The target is the bacterial GrdX protein, with the sequence: MNKINIITNNPKVCQKYNENYKVTFIEGTYMDVLAITRDFIHKGHELLTHPLSGSIKPNETPYKSILISDQPHTMKMHSLMIIEDSIHTAKKFMEMKKMPKWTESILEDFSEIDYRLLESGIESTKI

The starting binder is a nanobody (VHH), numbered sequentially along its chain: DVQLQASGGGSVQAGGSLRLSCVASQNLLNFRFEGWYRQVPGSQRERVALIFEKVTAYAGSVEGRFTISRDNAKNSIYLQMNNLKPEDSAVYYCRAVRGQEYWGQGTQVTVSS

Predicted structure:
């Protein structure tokens, strides 16, 4: 059974999908999620969503969720190029402007938005 | 510098409908996301609805009854509230976020049984 694997630092995503999908939960930063996703791509997992999909910028939110293939195969150069470009772009955004000091209410809203964007991404993989 | 004006509250009998409006002083396309929140005296303000582009989220207690929408041409965010219940009585606040949060003044909704 081919399943997706969710790489995330968002506790809400883990809570919502832990029983239905493989979830790799990261106790770390937005950049940690990107770096660990790159490690999976080197092992042969394919990106199923663009790491910077959605219009939330890397320097606006602490949360990131990414879909990859559950099983490794031959490493996909296209996935590697996308994740490396995404890491570079995220670093540029973070260097230009630091994330605001958000209240807990706003962080919860970003957590919800990240979950809903991921939900949309999961639905698109069911073609 | 960014001001939000909420309106449309009032008194209504249970089962009734109200439409809240929130008008922004600046173009909403420059905002990341918007929402409606409500508060009863003595309680924490709670999220009712959130909109980010085409993605929406609702509190479980209002899902299926409330609809958030955005009209960028009018710089407005709306909350359509149907099948209102007494427990929906609260002050409703709109919020918009761009680098920081901005709150409307609030509009009272009172639902009588």
């Amino acid at each position: 059974m081919n399943k997706i694997n969710i790489i995330t630092n968002n506790p809400k995503v883990c809570q919502k999908y832990n029983e239905n999908y493989k979830v790799t939960f990261i106790e770390g930063t937005y950049m940690d999620v990107l770096a660990i996703t790159r490690d999976f791509i080197h092992k042969g997992h394919e990106l199923l969503t663009h790491p910077l999909s959605g219009s939330i910028k890397p320097n606006e939110t602490p949360y990131k969720s990414i879909l990859i293939s559950d099983q490794p195969h031959t490493m996909k150069m296209h996935s590697l190029m996308i994740i490396e470009d995404s890491i570079h772009t995220a670093k540029k955004f973070m260097e230009m402007k630091k994330m605001p000091k958000w209240t807990e209410s706003i962080l919860e809203d970003f957590s919800e938005i990240d979950y809903r964007l991921l939900e949309s991404g999961i639905e698109s993989t069911k073609i | 510098d960014v001001q939000l004006q909420a309106s449309g509250g009032g008194s209504v009998q249970a089962g009734g409908s109200l439409r809240l409006s929130c008008v922004a002083s600046q173009n909403l396309l420059n905002f990341r996301f918007e929402g409606w929140y409500r508060q009863v005296p003595g309680s924490q303000r709670e999220r009712v609805a959130l909109i980010f582009e085409k993605v929406t989220a609702y509190a479980g207690s209002v899902e299926g009854r409330f609809t958030i929408s955005r009209d960028n041409a009018k710089n407005s965010i709306y909350l359509q509230m149907n099948n209102l219940k007494p427990e929906d009585s609260a002050v409703y606040y709109c919020r918009a976020v761009r680098g920081q949060e901005y709150w409307g003044q609030g509009t009272q909704v009172t639902v009588s049984s």

All structures and effects on binding are computed rather than measured, and reflect how a predictive model judges the interface.

The first step, F52->I in the binder's CDR2, reduces predicted binding. The phenylalanine ring spans target loop residues S55 and I56 and helix residues I113 and L117, whereas isoleucine reaches only I56 and I113. Binder V55 picks up L117, but binder R32 loses its hydrogen bond to the target S55 backbone. Isoleucine seems to fit this mostly nonpolar patch less well.

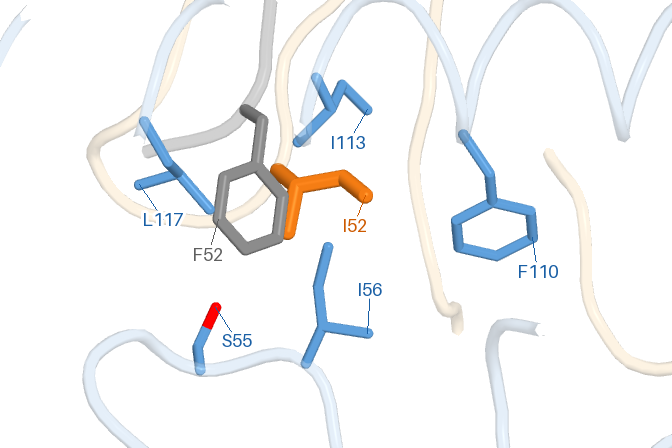
F52->I, with the old side chain in gray, the new one in orange, and target S55, I56, F110, I113 and L117 in blue. Throughout, dashed lines are the polar contacts of just the one model drawn; the description keeps to bonds found in a majority of the models.

Combining F52->Y with E53->R leaves predicted binding about the same. The tyrosine lies against target I56, F110 and I113 and hydrogen bonds to E60, while the arginine bonds to the target S55 backbone. Binder R32 loses its own bond to that backbone and sits near the like charge of target K97. Gains and losses may cancel, and the starting design remains the current lead.

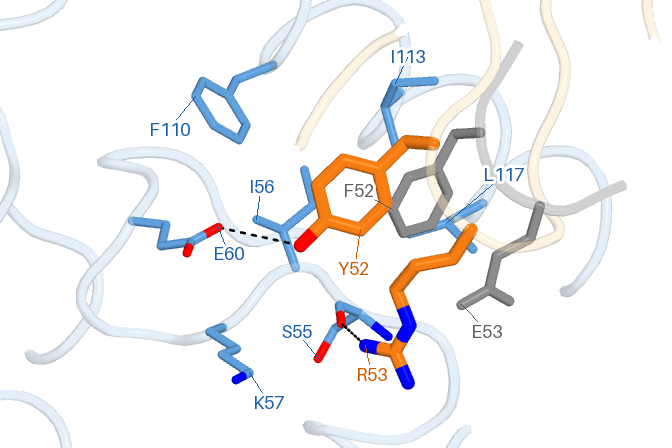
F52->Y and E53->R, shown with target S55, I56, K57, E60, F110, I113 and L117.

With F33->Y in CDR1 and R95->E in CDR3, computed binding drops sharply. In the current lead, F33 rests on target D109, F110 and I113, and R95 forms a salt bridge with D109 and a hydrogen bond with target S105. The variant cannot be placed reliably. Repulsion between the new glutamate and D109 is plausible, although this step does not separate the edits.

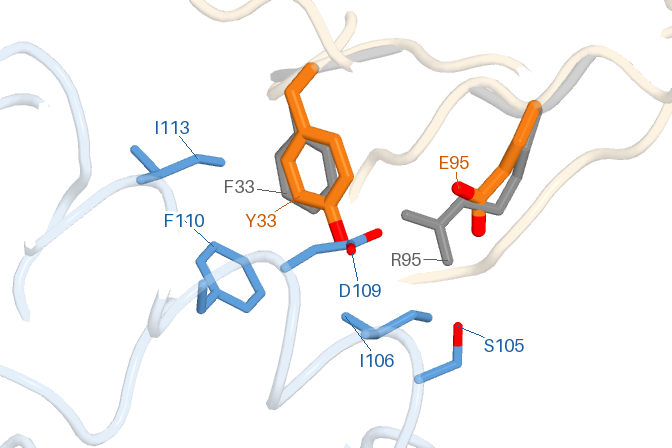
F33->Y and R95->E laid onto the earlier design's pose, beside target S105, I106, D109, F110 and I113.

The CDR2 pair L50->T and T56->A is predicted to bind more weakly. L50 lies across target D109, E112 and I113, but the shorter threonine only grazes D109, which also loses its bonds to binder framework residues Y37 and R47. Position 56 hardly reaches target R116 in either form, so the missing leucine is the likelier cause.

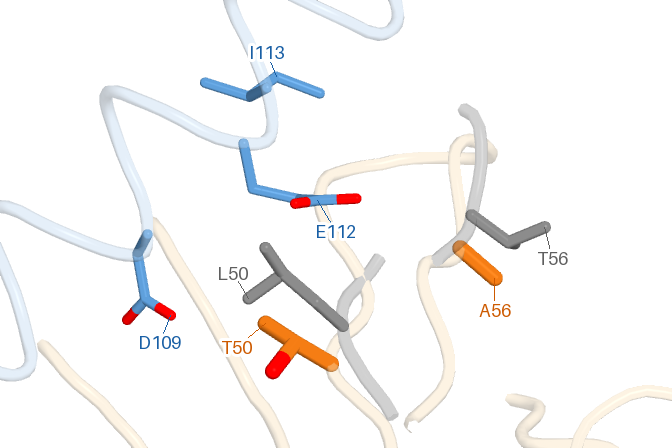
L50->T and T56->A, with target D109, E112 and I113.

Predicted affinity decreases with F52->V. Of the patch that phenylalanine covers, valine retains only target I113, and binder E53 loses its hydrogen bond to target S55. Valine and isoleucine both branch next to the backbone, a shape that may be awkward here.

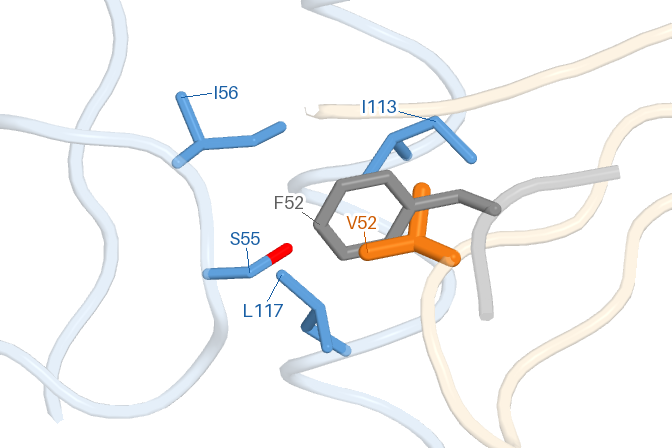
F52->V among target S55, I56, I113 and L117.

The CDR1 edit R32->Q improves predicted binding. Arginine forms a salt bridge with target E60 and a hydrogen bond to the S55 backbone. Glutamine holds E60 through a hydrogen bond and also lies against target W102, while binder A57 gains contact with target R116. A neutral amide may suit a site where E60 has target lysines K57 and K97 nearby. This variant becomes the current lead.

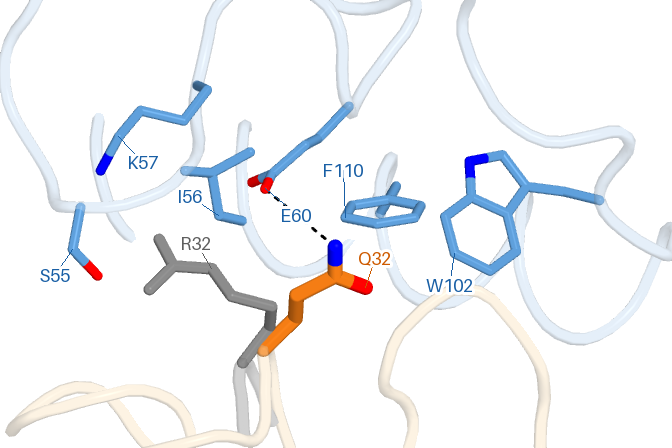
R32->Q, surrounded by target S55, I56, K57, E60, W102 and F110.

Making R95->V and G99->S together in CDR3 leaves computed binding essentially unchanged. Valine gives up the arginine's bonds to target S105 and D109. Serine, replacing a glycine that only brushes target P100 and W102, hydrogen bonds to target E60 and K97. The new polar contacts may offset the lost ones, and neither edit is kept.

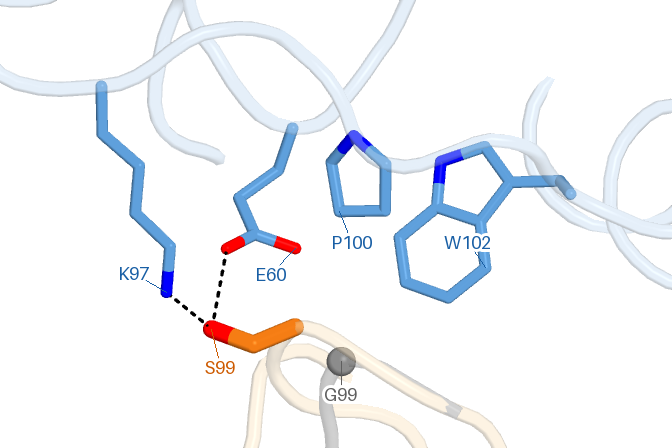
G99->S, with target E60, K97, P100 and W102.

The next step, F33->I with L50->H, is predicted to bind far worse. In the current lead, F33 covers target I106, D109, F110 and I113, and L50 meets D109 and E112 on the same helix. The variant has no dependable placement from which to read new contacts. Shrinking one hydrophobic side chain and making the other polar may disrupt the surface that receives this helix.

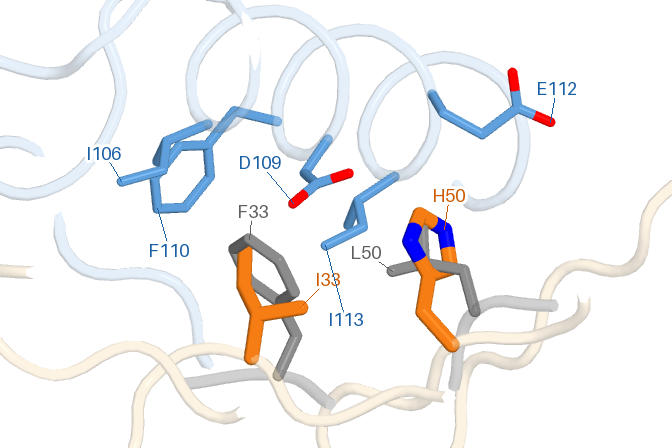
F33->I and L50->H, with target I106, D109, F110, E112 and I113.

L50->G together with T56->N greatly reduces predicted binding. Neither new residue keeps a stable contact with the target, so the leucine's packing against target D109 and E112 disappears, along with the hydrogen bond from binder Y37 to D109. Since T56 is marginal to begin with, the gap left by glycine is the more probable explanation.

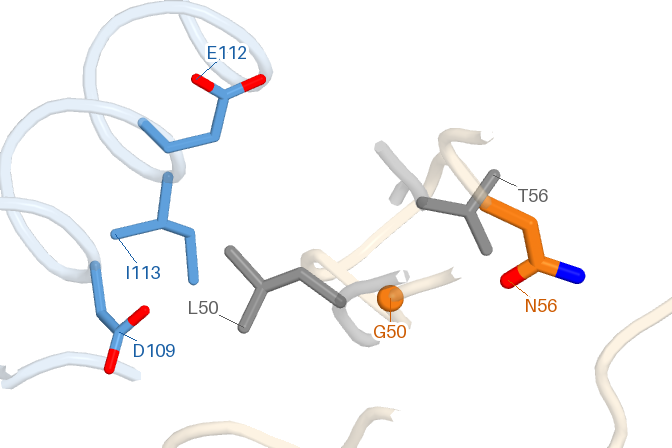
L50->G and T56->N, shown with target D109, E112 and I113.

On its own, L50->Y sends computed binding steeply down. No trustworthy arrangement of the complex emerges, but the single edit shows that position 50 is sensitive in itself. A long, rigid phenol ring may not fit where leucine meets target D109 and E112.

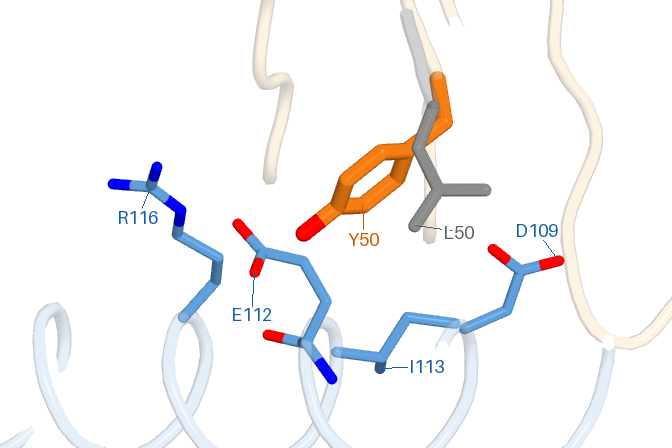
L50->Y beside target D109, E112, I113 and R116.

With E53->Q, the nanobody is predicted to bind more tightly. Glutamate hydrogen bonds to the side chain and backbone of target S55, whereas glutamine merely skims target G54, so the contacts do not explain the gain. Shedding a negative charge might lower the cost of moving this residue out of water. Q53 joins Q32 in the current lead.

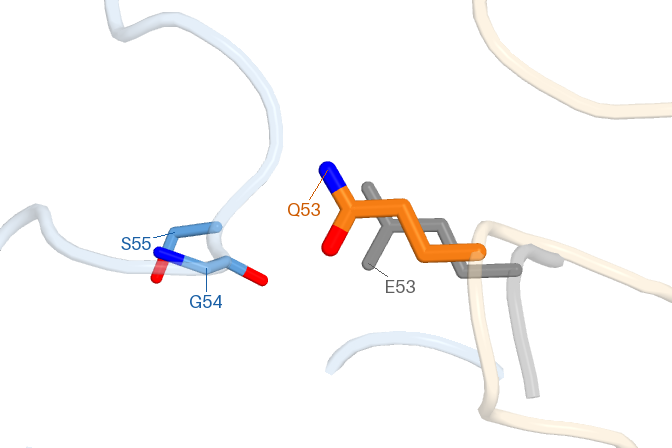
E53->Q next to target G54 and S55.

The CDR3 edits G99->E and Q100->F lower predicted affinity. Glutamate gains a salt bridge with target K97, and phenylalanine, like the glutamine before it, makes only glancing contact with target W102. These contacts give no clear reason for the decline, though the loop may need glycine's flexibility or the ring may be left exposed.

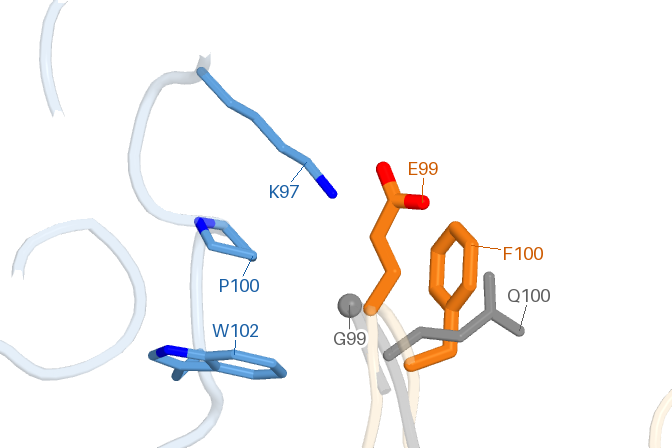
G99->E and Q100->F, with target K97, P100 and W102.

When F33->Y is paired with F52->A, computed binding goes up. Tyrosine keeps the ring's contacts with target I106, D109, F110 and I113 and adds a hydrogen bond to D109. Alanine touches only I113, but binder L50 now reaches that residue too, and binder Q53 settles against target S55. Neither edit can be credited alone, and both enter the current lead. The result shows that position 52 can do without a ring in this setting, and it points to R95->E as the likelier problem in the earlier pairing with F33->Y.

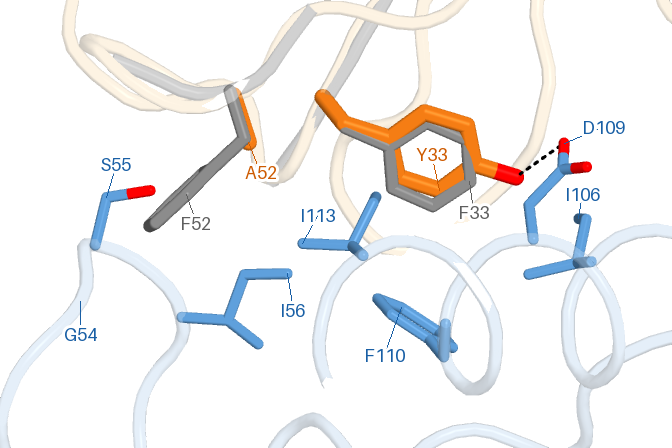
F33->Y and F52->A, with target G54, S55, I56, I106, D109, F110 and I113.

A57->S in CDR2 makes little difference to predicted binding. Serine preserves the alanine's contacts with target E112 and R116 and adds a hydrogen bond to E112. That bond may be worth no more than the bonds to water it replaces, and the current lead keeps A57.

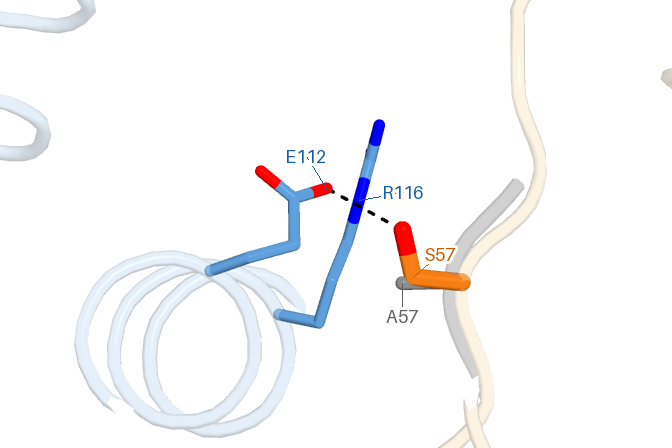
A57->S beside target E112 and R116.

After L50->F, the design is predicted to bind much more weakly. The ring still meets target E112 and I113 but loses D109. Binder R47 and A57 no longer pack against E112, and binder R95 loses its hydrogen bond to target S105. Hydrophobicity alone appears insufficient, as the bulkier side chain may displace the helix from its other partners.

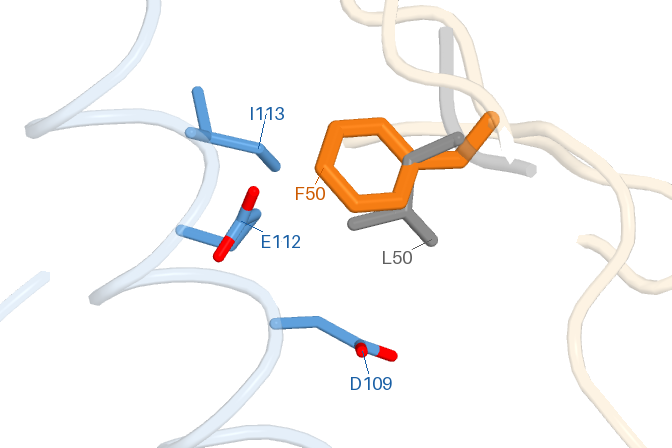
L50->F, with target D109, E112 and I113.

Y33->V reduces predicted binding. Valine touches only target F110, giving up the tyrosine's contacts with I106, D109 and I113, including the hydrogen bond. New contacts elsewhere, such as binder Q32 with target I56 and binder V55 with target I113, apparently do not make up for the ring.

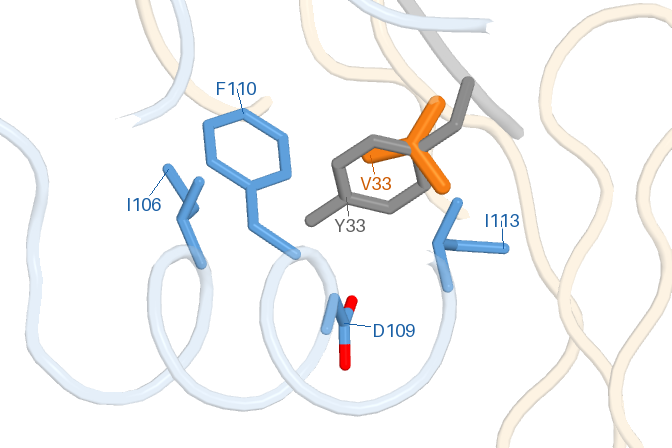
Y33->V among target I106, D109, F110 and I113.

With Y33->Q, predicted affinity decreases sharply. Glutamine reaches target F110 and I113 and hydrogen bonds to the I106 backbone, but no longer engages D109. Binder A57 also loses target E112, and binder E101 loses target I106. A flexible polar chain seems a poor substitute for an aromatic ring on this largely hydrophobic face.

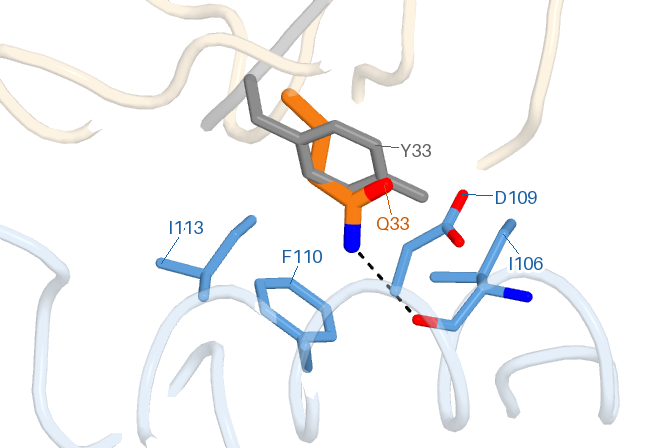
Y33->Q, shown with target I106, D109, F110 and I113.

The best design overall carries R32->Q, F33->Y, F52->A and E53->Q. It has a confidently modelled interface and is predicted to bind far better than the start. Its sequence is: DVQLQASGGGSVQAGGSLRLSCVASQNLLNFQYEGWYRQVPGSQRERVALIAQKVTAYAGSVEGRFTISRDNAKNSIYLQMNNLKPEDSAVYYCRAVRGQEYWGQGTQVTVSS

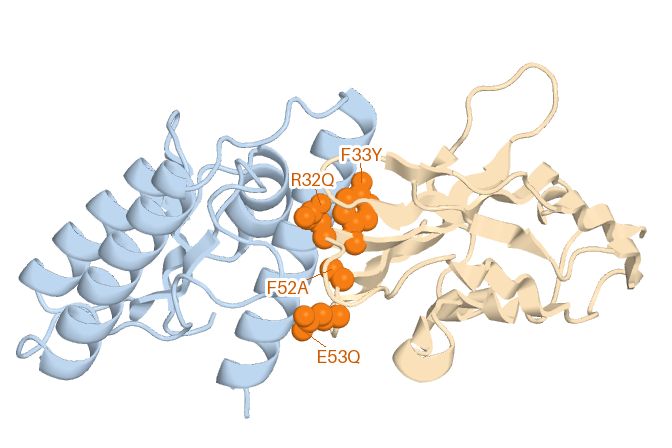
The whole final complex, with the target in pale blue, the binder in pale orange, and side chains that differ from the start as orange spheres.

The predictions favor a binder that fits closely against the GrdX helix running from S105 to L117, with binder positions 33 and 50 at the center. Position 33 calls for an aromatic ring over target I106, F110 and I113, and tyrosine there can also bond to D109. Position 50 does best with leucine: every variant with a smaller, polar or aromatic replacement is predicted to bind worse. Around this core, binder Y37, R47 and R95 engage target D109, and R47 also pairs with target E112, although R95 can be given up at little predicted cost when G99->S accompanies its change to valine.

Toward the target loop containing S55 and E60, the predictions prefer neutral glutamines at binder positions 32 and 53 over the original charged residues. Position 52 accepts alanine alongside Y33, and position 57 takes alanine or serine about equally well. They disfavor isoleucine or valine in place of F52, loss of the ring at 33, and probably an acidic residue at 95. An extra hydrogen bond or salt bridge at the rim does not reliably improve computed binding.